# Strand, helix and loops: a minibinder against a UPF0336 protein

The target was the UPF0336 protein C6A82_004695, from Mycobacteriaceae: MAIKTDVLGMIFDYPDYFVVGREKVREYANAVKSFDPAFHDEAAAAELGHSALVAPLTFVSTFALIMQQEFFRQVDTGFQTMQIVQVDQQFRYHKPLLAGDKVWGRMEVISVNERFGADIVVTRNTAADDNGELYLEAFTTLMGHEGDNSISLKYDLETGQVVRTAPDAEAADPAPAAEGEVEAD

The starting design was a 64-residue minibinder: GKITTDIEIKPGHGELAIRLSSGVPTTVFVPDRDKRSLKDLAREFAAYLRLQDPDVDPRAKIRV

Predicted starting complex, target first:
Amino acid sequence: MAIKTDVLGMIFDYPDYFVVGREKVREYANAVKSFDPAFHDEAAAAELGHSALVAPLTFVSTFALIMQQEFFRQVDTGFQTMQIVQVDQQFRYHKPLLAGDKVWGRMEVISVNERFGADIVVTRNTAADDNGELYLEAFTTLMGHEGDNSISLKYDLETGQVVRTAPDAEAADPAPAAEGEVEAD
Amino acid sequence: GKITTDIEIKPGHGELAIRLSSGVPTTVFVPDRDKRSLKDLAREFAAYLRLQDPDVDPRAKIRV
Repeated sequence: MAIKTDVLGMIFDYPDYFVVGREKVREYANAVKSFDPAFHDEAAAAELGHSALVAPLTFVSTFALIMQQEFFRQVDTGFQTMQIVQVDQQFRYHKPLLAGDKVWGRMEVISVNERFGADIVVTRNTAADDNGELYLEAFTTLMGHEGDNSISLKYDLETGQVVRTAPDAEAADPAPAAEGEVEAD
Repeated sequence: GKITTDIEIKPGHGELAIRLSSGVPTTVFVPDRDKRSLKDLAREFAAYLRLQDPDVDPRAKIRV
């Protein structure tokens, strides 16, 4: 197992705050082709009850990556030497991000398991205001495997478990050779 | 090849549940009081998936 046994329960508080930049909201909205007037026009945002431009829900990704990179730079989890894939993502929004908002990031390892030689880690990632009230929670499931991609794994959302799969094996049987057929080569 | 995105939106008790069924399985919970156009929500999350994997087709199928 490459994941260190003391990773469970680790908390990483990003040491600085992020600010929702008014022009960054507009740039992000344009880049992802999300054209709600509330992302661009304060009067439109005010019609929805907001005191400033509203950030698209996925705007948080603009600083979530920075925090995750810093976590892996600061914390020796054992994941740094693995082939890592994200296998599940959950977002739970509590209140919108508005331009000018100050955001504190936290990353917390809430689950570590091993199945079929893969290490499965769940992080709870939060964005909070100065009072600790949440803008959002993100639950990210990462799977790390030291070997090559010779094993197909799938995360079963109903059970919360990793199961082994063949990449396309249920359709991949070669046409059956007739009984008595001999491969000559 | 191109990955198509299926987006399913199901109302719940005080929140909307949004499920993205292609690429990384993703579930999003949004409070009902923060209602936005369902089309705009689907567009945002299709774009989010494309940021993670540029082969994702940003024109998502939407089920409500």

The site had two main parts. The binder's third strand paired with a target strand through backbone hydrogen bonds to Q89, F91 and Y93. Beside it, the binder's helix lay across a largely hydrophobic patch that included the target's Y28, V32, P56, L57 and T58. All structures and binding outcomes here were computed, with nothing measured in the lab.

## The paired strand and the helix beside it

In round 1, with E15->P and F29->S, the binder ended up with worse predicted binding. E15 had formed a salt bridge with the target's R92, while F29 rested against Q90 and R92. The variant could not be placed confidently, and losing either the charge or the ring could have been responsible.

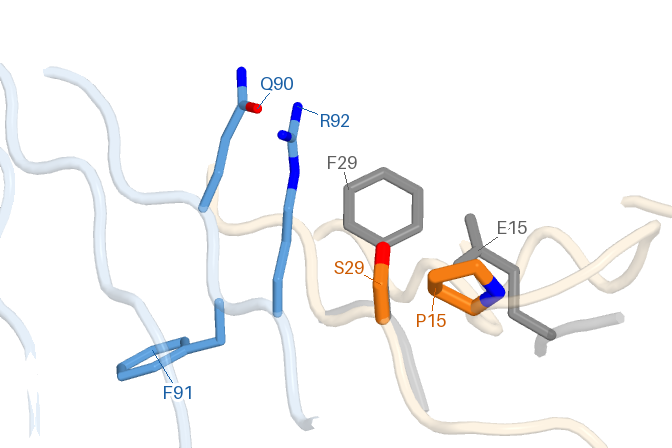
F29->S and E15->P near target Q90, F91 and R92, with old side chains in gray, new ones in orange and target residues in blue. The close-ups each come from a single predicted structure, whose polar contacts are dashed; the description keeps to bonds found in a majority of the models.

Round 2 assessed V24->H, and the variant was predicted to bind less strongly than the current lead. Valine had sat against the target's Q86 and D88. No reliable pose emerged for histidine, whose larger, more polar ring may have fitted poorly there.

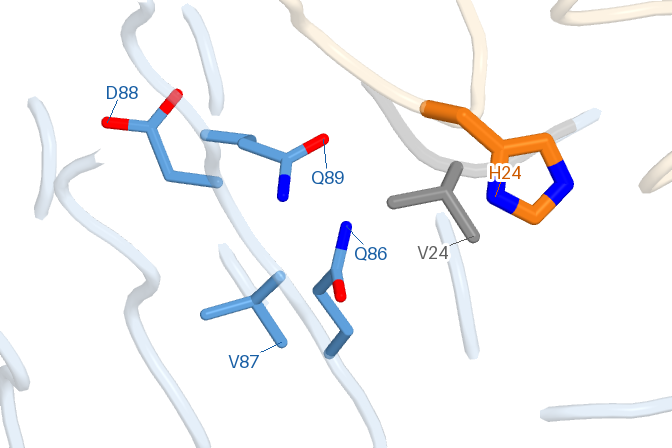
V24->H beside target Q86, V87, D88 and Q89.

What R33->M and E44->I did in round 3 was sharply reduce predicted binding. R33 had only grazed the target's H94, but E44, on the helix, had touched P56 and L57 and hydrogen-bonded to the L57 backbone. An isoleucine side chain cannot make that bond, a plausible cause, though the changes came together and the pose was uncertain.

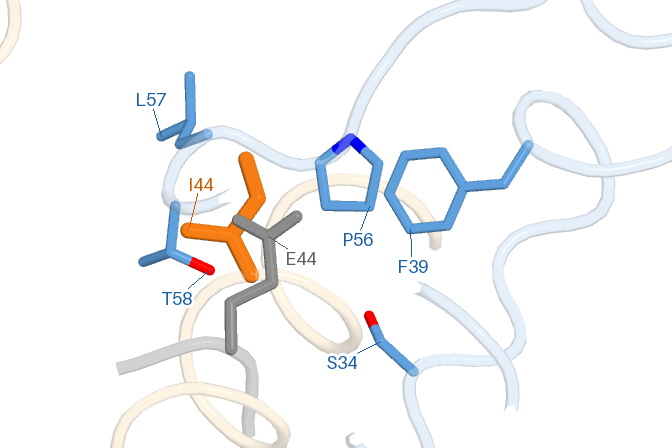
E44->I laid onto the earlier design's pose, near target P56, L57 and T58.

As for F29->L and F45->E in round 4, modelled binding ended up far worse, with no dependable pose. The strand lost its ring beside the target's Q90 and R92, and the helix lost its ring against L57 and T58. Putting a charge next to that leucine may have been especially costly.

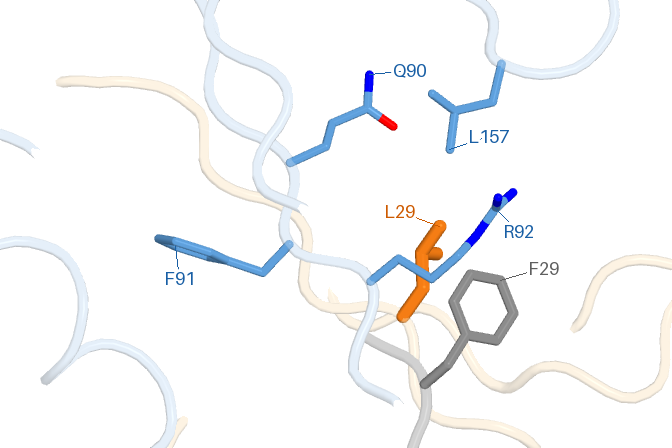
F29->L with target Q90, F91, R92 and L157.

## The loop after the strand and the helix face

Round 5 tested P31->T, which was predicted to bind about as strongly as the current lead and was not kept. In the loop after the strand, threonine preserved proline's contact with the target's Y93 and added H94. The pose shifted, gaining contacts with the target's K95 and H50 but losing others, including the R92 salt bridge, in what looked like an even trade.

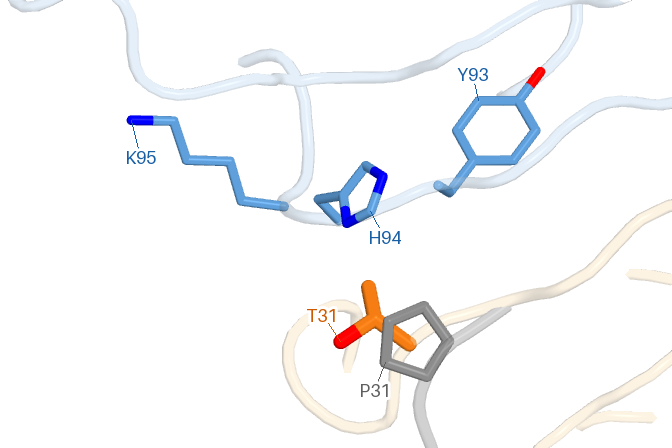
P31->T beside target Y93, H94 and K95.

The effect of F45->A in round 6 was to reduce predicted binding. The pose was unresolved, but alanine's methyl group probably could not fill the space the ring had occupied against the target's L57 and T58. As a lone change, it gave cleaner evidence than round 4 that this helix position needed hydrophobic bulk.

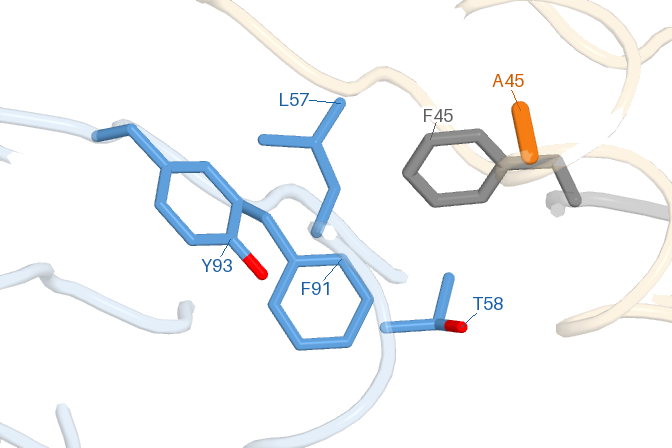
F45->A with target L57, T58, F91 and Y93.

With P31->F in round 7, the binder came out worse in predicted binding. Proline's contact with the target's Y93 gave way to no clear arrangement. Since threonine had been tolerated, the likelier problem was phenylalanine's size.

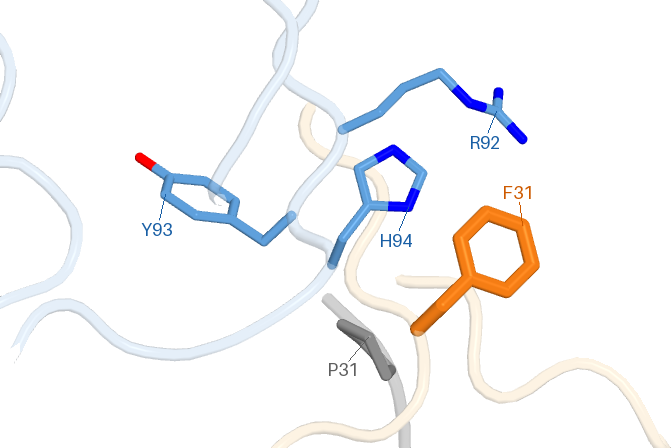
P31->F near target R92, Y93 and H94.

Round 8 assessed D40->N, and the variant was predicted to bind more strongly, becoming the current lead. The helix's D40 had sat close to the target's D36, negative charge beside negative charge. Asparagine made no lasting contact, so the gain probably came from relieving that repulsion. Nearby, the binder's E44 added packing and hydrogen bonding with the target's T58.

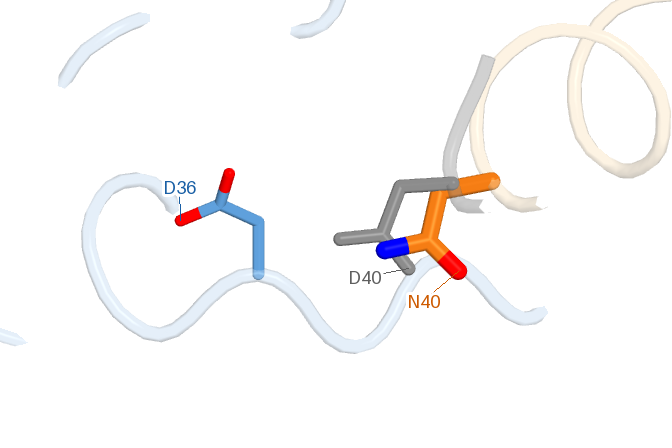
D40->N beside target D36.

What E44->I and Q52->M did in round 9 was greatly weaken predicted binding, leaving no trustworthy pose. Q52 had no consistent partner on the target, whereas E44 had hydrogen-bonded to T58 and to the backbone of L57 and T58. Suspicion again fell on the lost glutamate, though it was not changed alone.

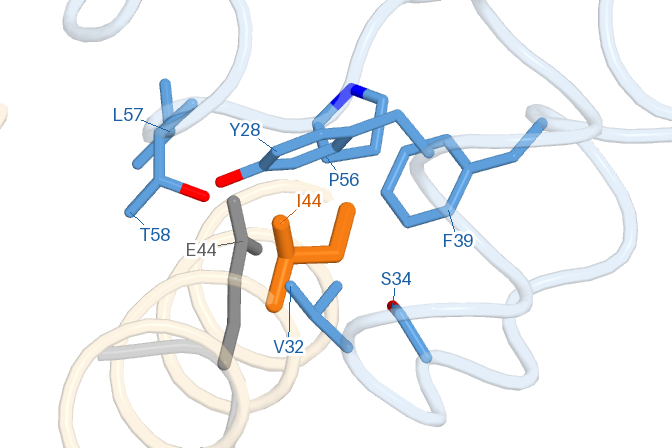
E44->I overlaid on the earlier design's pose, with target V32, S34, P56, L57 and T58.

## Side chains along the strand and helix

As for T26->Q and I62->Y in round 10, computed binding ended up far worse. T26 had nestled against the target's Q89 and F91, while I62, on the binder's fourth strand, had no regular target contact. Glutamine may have been too long, or tyrosine may have disturbed the binder's fold. Without a reliable pose, both remained guesses.

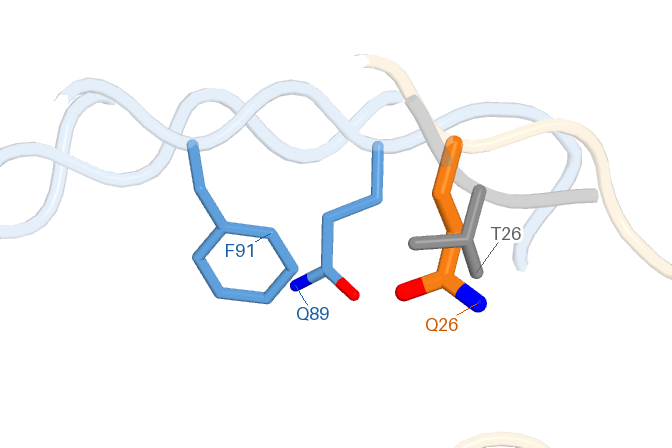
T26->Q with target Q89 and F91.

Round 11 tested L41->F with R63->M, and the variant was predicted to bind less strongly than the current lead. On the helix, phenylalanine extended leucine's contact with the target's L57 to T58 and Y93, while position 63 stayed disengaged. The pose shifted, and the binder's E44 gained contacts as its R33 lost a hydrogen bond to the target's H94 backbone. These contacts did not clearly explain the decline.

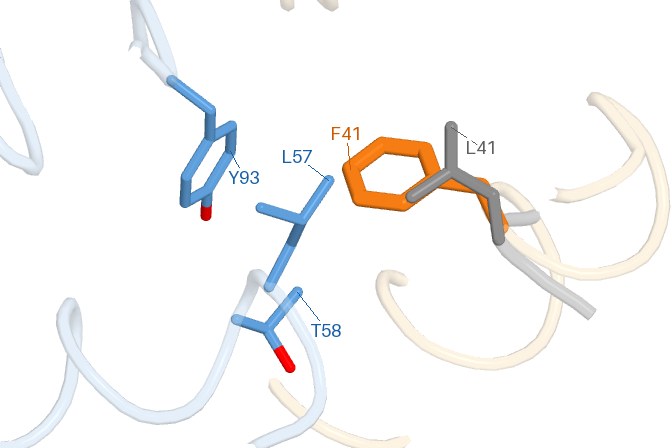
L41->F beside target L57, T58 and Y93.

In round 12, A47->W did essentially nothing to predicted binding and was not carried forward. Tryptophan retained alanine's contact with the target's V32 and also reached K33. This helix position apparently had room for bulk but little use for it.

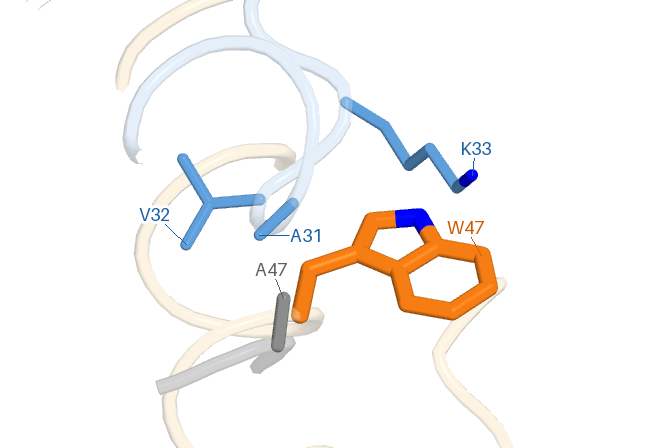
A47->W near target A31, V32 and K33.

With P25->R in round 13, the binder ended up with far better predicted binding and became the current lead. Proline had paired with the backbone of the target's Q89, and arginine paired with V87 as well. Proline lacks a backbone NH, so restoring that donor probably extended the strand pairing, which may have mattered more than the new charge. The pose shifted too, bringing the binder's E44 onto the target's V32 and S34, while the binder's V24 contacts and E15 salt bridge were lost.

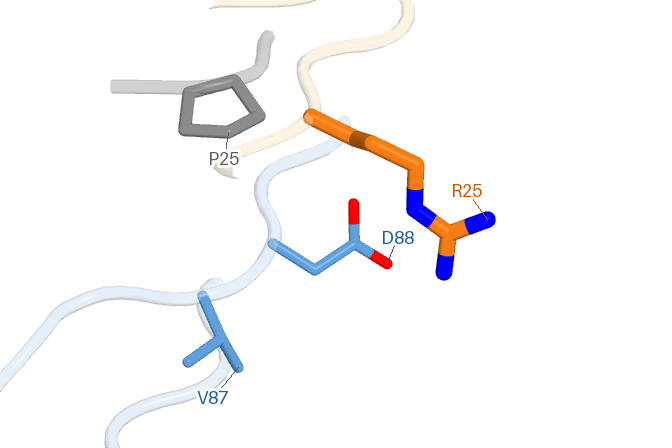
P25->R near target V87 and D88, with the old binder laid onto the new pose.

## The loops and the contacts they flank

Round 14 assessed D34->L, and the variant was predicted to bind much less strongly than the current lead. The loop aspartate had only brushed the target's L57, whereas leucine settled against K95 and P96. Despite gains elsewhere, the binder moved and lost the hydrogen bonds from its R25 to the target's V87 and from its E44 to S34. The new loop contact may have pulled it out of a better alignment.

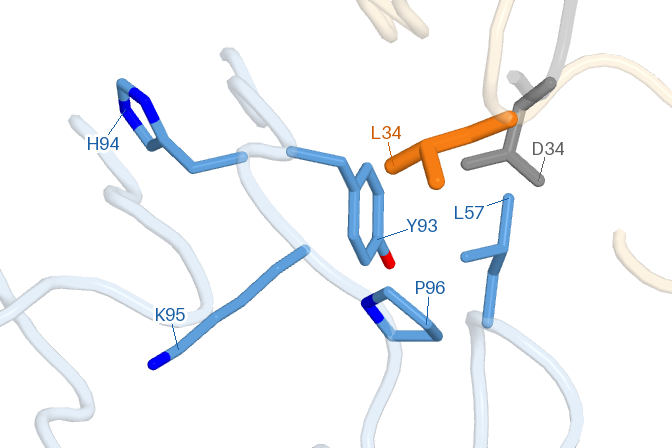
D34->L with target L57, Y93, K95 and P96.

What D53->G did in round 15 was sharply lower predicted binding. Neither loop residue held a contact with the target, yet the pose shifted and the binder's E44 lost its grip on the target's S34. Glycine's flexibility may have loosened the end of the helix, an indirect effect the contacts could not confirm.

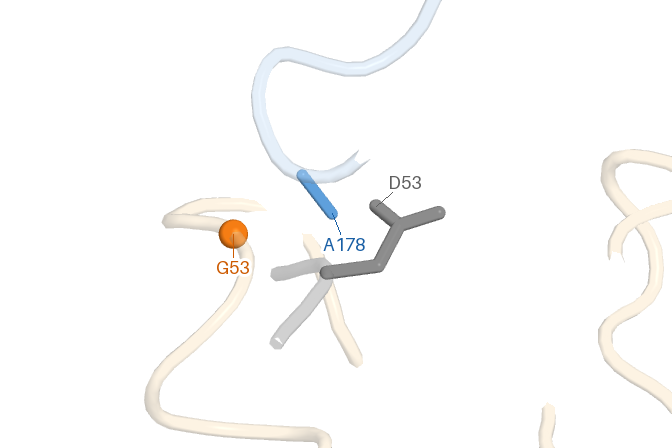
D53->G shown with target A178.

As for T26->V and D55->E in round 16, predicted binding ended up better, and both entered the current lead. Valine kept threonine's contact with the target's F91, offering the ring a similar branched shape with a methyl in place of the hydroxyl. In the loop, the longer glutamate reached the target's R164, where aspartate had made no stable contact. Either change, or both, could have helped.

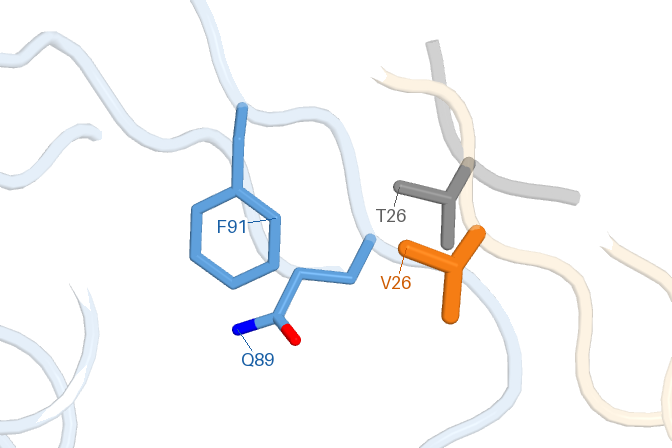
T26->V beside target Q89 and F91.

Round 17 tested V26->Y with E44->L, and the variant was predicted to bind far less strongly than the current lead. In a shifted pose, tyrosine kept the contact with the target's F91, touched Q89 and hydrogen-bonded to Q86. Leucine lay against the target's V32, P56, L57 and T58 but gave up glutamate's hydrogen bonds to S34 and T58. Packing seemed a poor substitute for those bonds, although tyrosine's bulk may also have contributed.

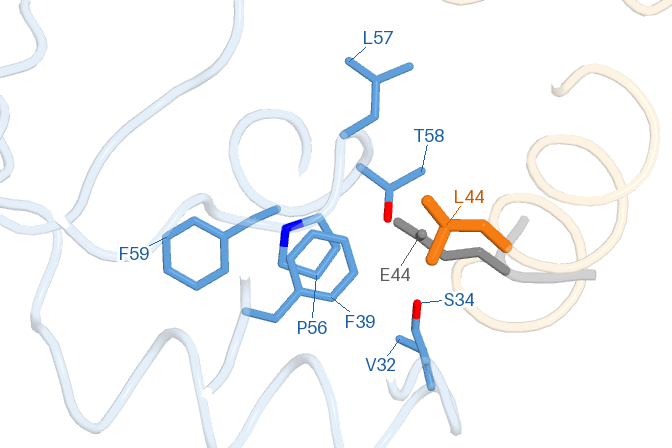
E44->L among target V32, S34, P56, L57 and T58.

## The interface as a whole

The best design carried P25->R, T26->V, D40->N and D55->E. It had a confidently modelled interface and was predicted to bind far better than the start.

Its sequence was: GKITTDIEIKPGHGELAIRLSSGVRVTVFVPDRDKRSLKNLAREFAAYLRLQDPEVDPRAKIRV

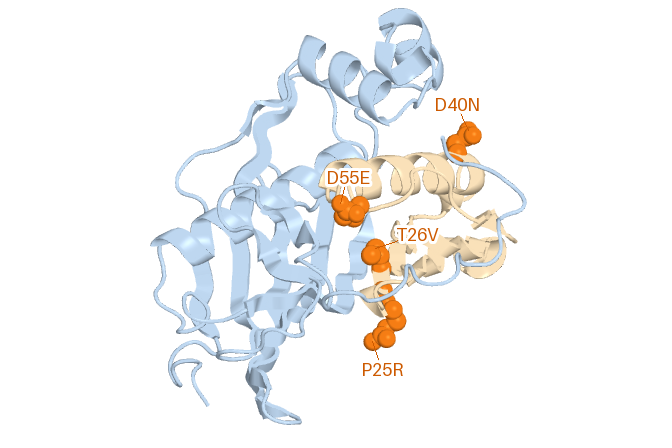
The final complex, with the target in pale blue, the binder in pale orange and side chains that differ from the start as orange spheres.

The predictions favored a binder strand whose positions 25, 27 and 29 paired with the target's backbone from V87 to Y93. Position 25 appeared to need a backbone NH, though only arginine was tried in place of proline. The best design set a compact, branched valine at 26 against the target's F91 and kept a ring at 29 against Q90 and R92. Just beyond the strand, position 31 suited a small residue.

On the helix, the predictions favored a large hydrophobic side chain at 45, a neutral one at 40 near the target's D36, and glutamate at 44 to hydrogen-bond with the target's S34 and T58. Every variant with a hydrophobic residue at 44 fared far worse, although each carried a second change.

They argued against larger rings at binder positions 24 and 31, leucine at 34 and glycine at 53. Even loop residues with little or no target contact seemed to matter, probably because they helped hold the strand and helix in position.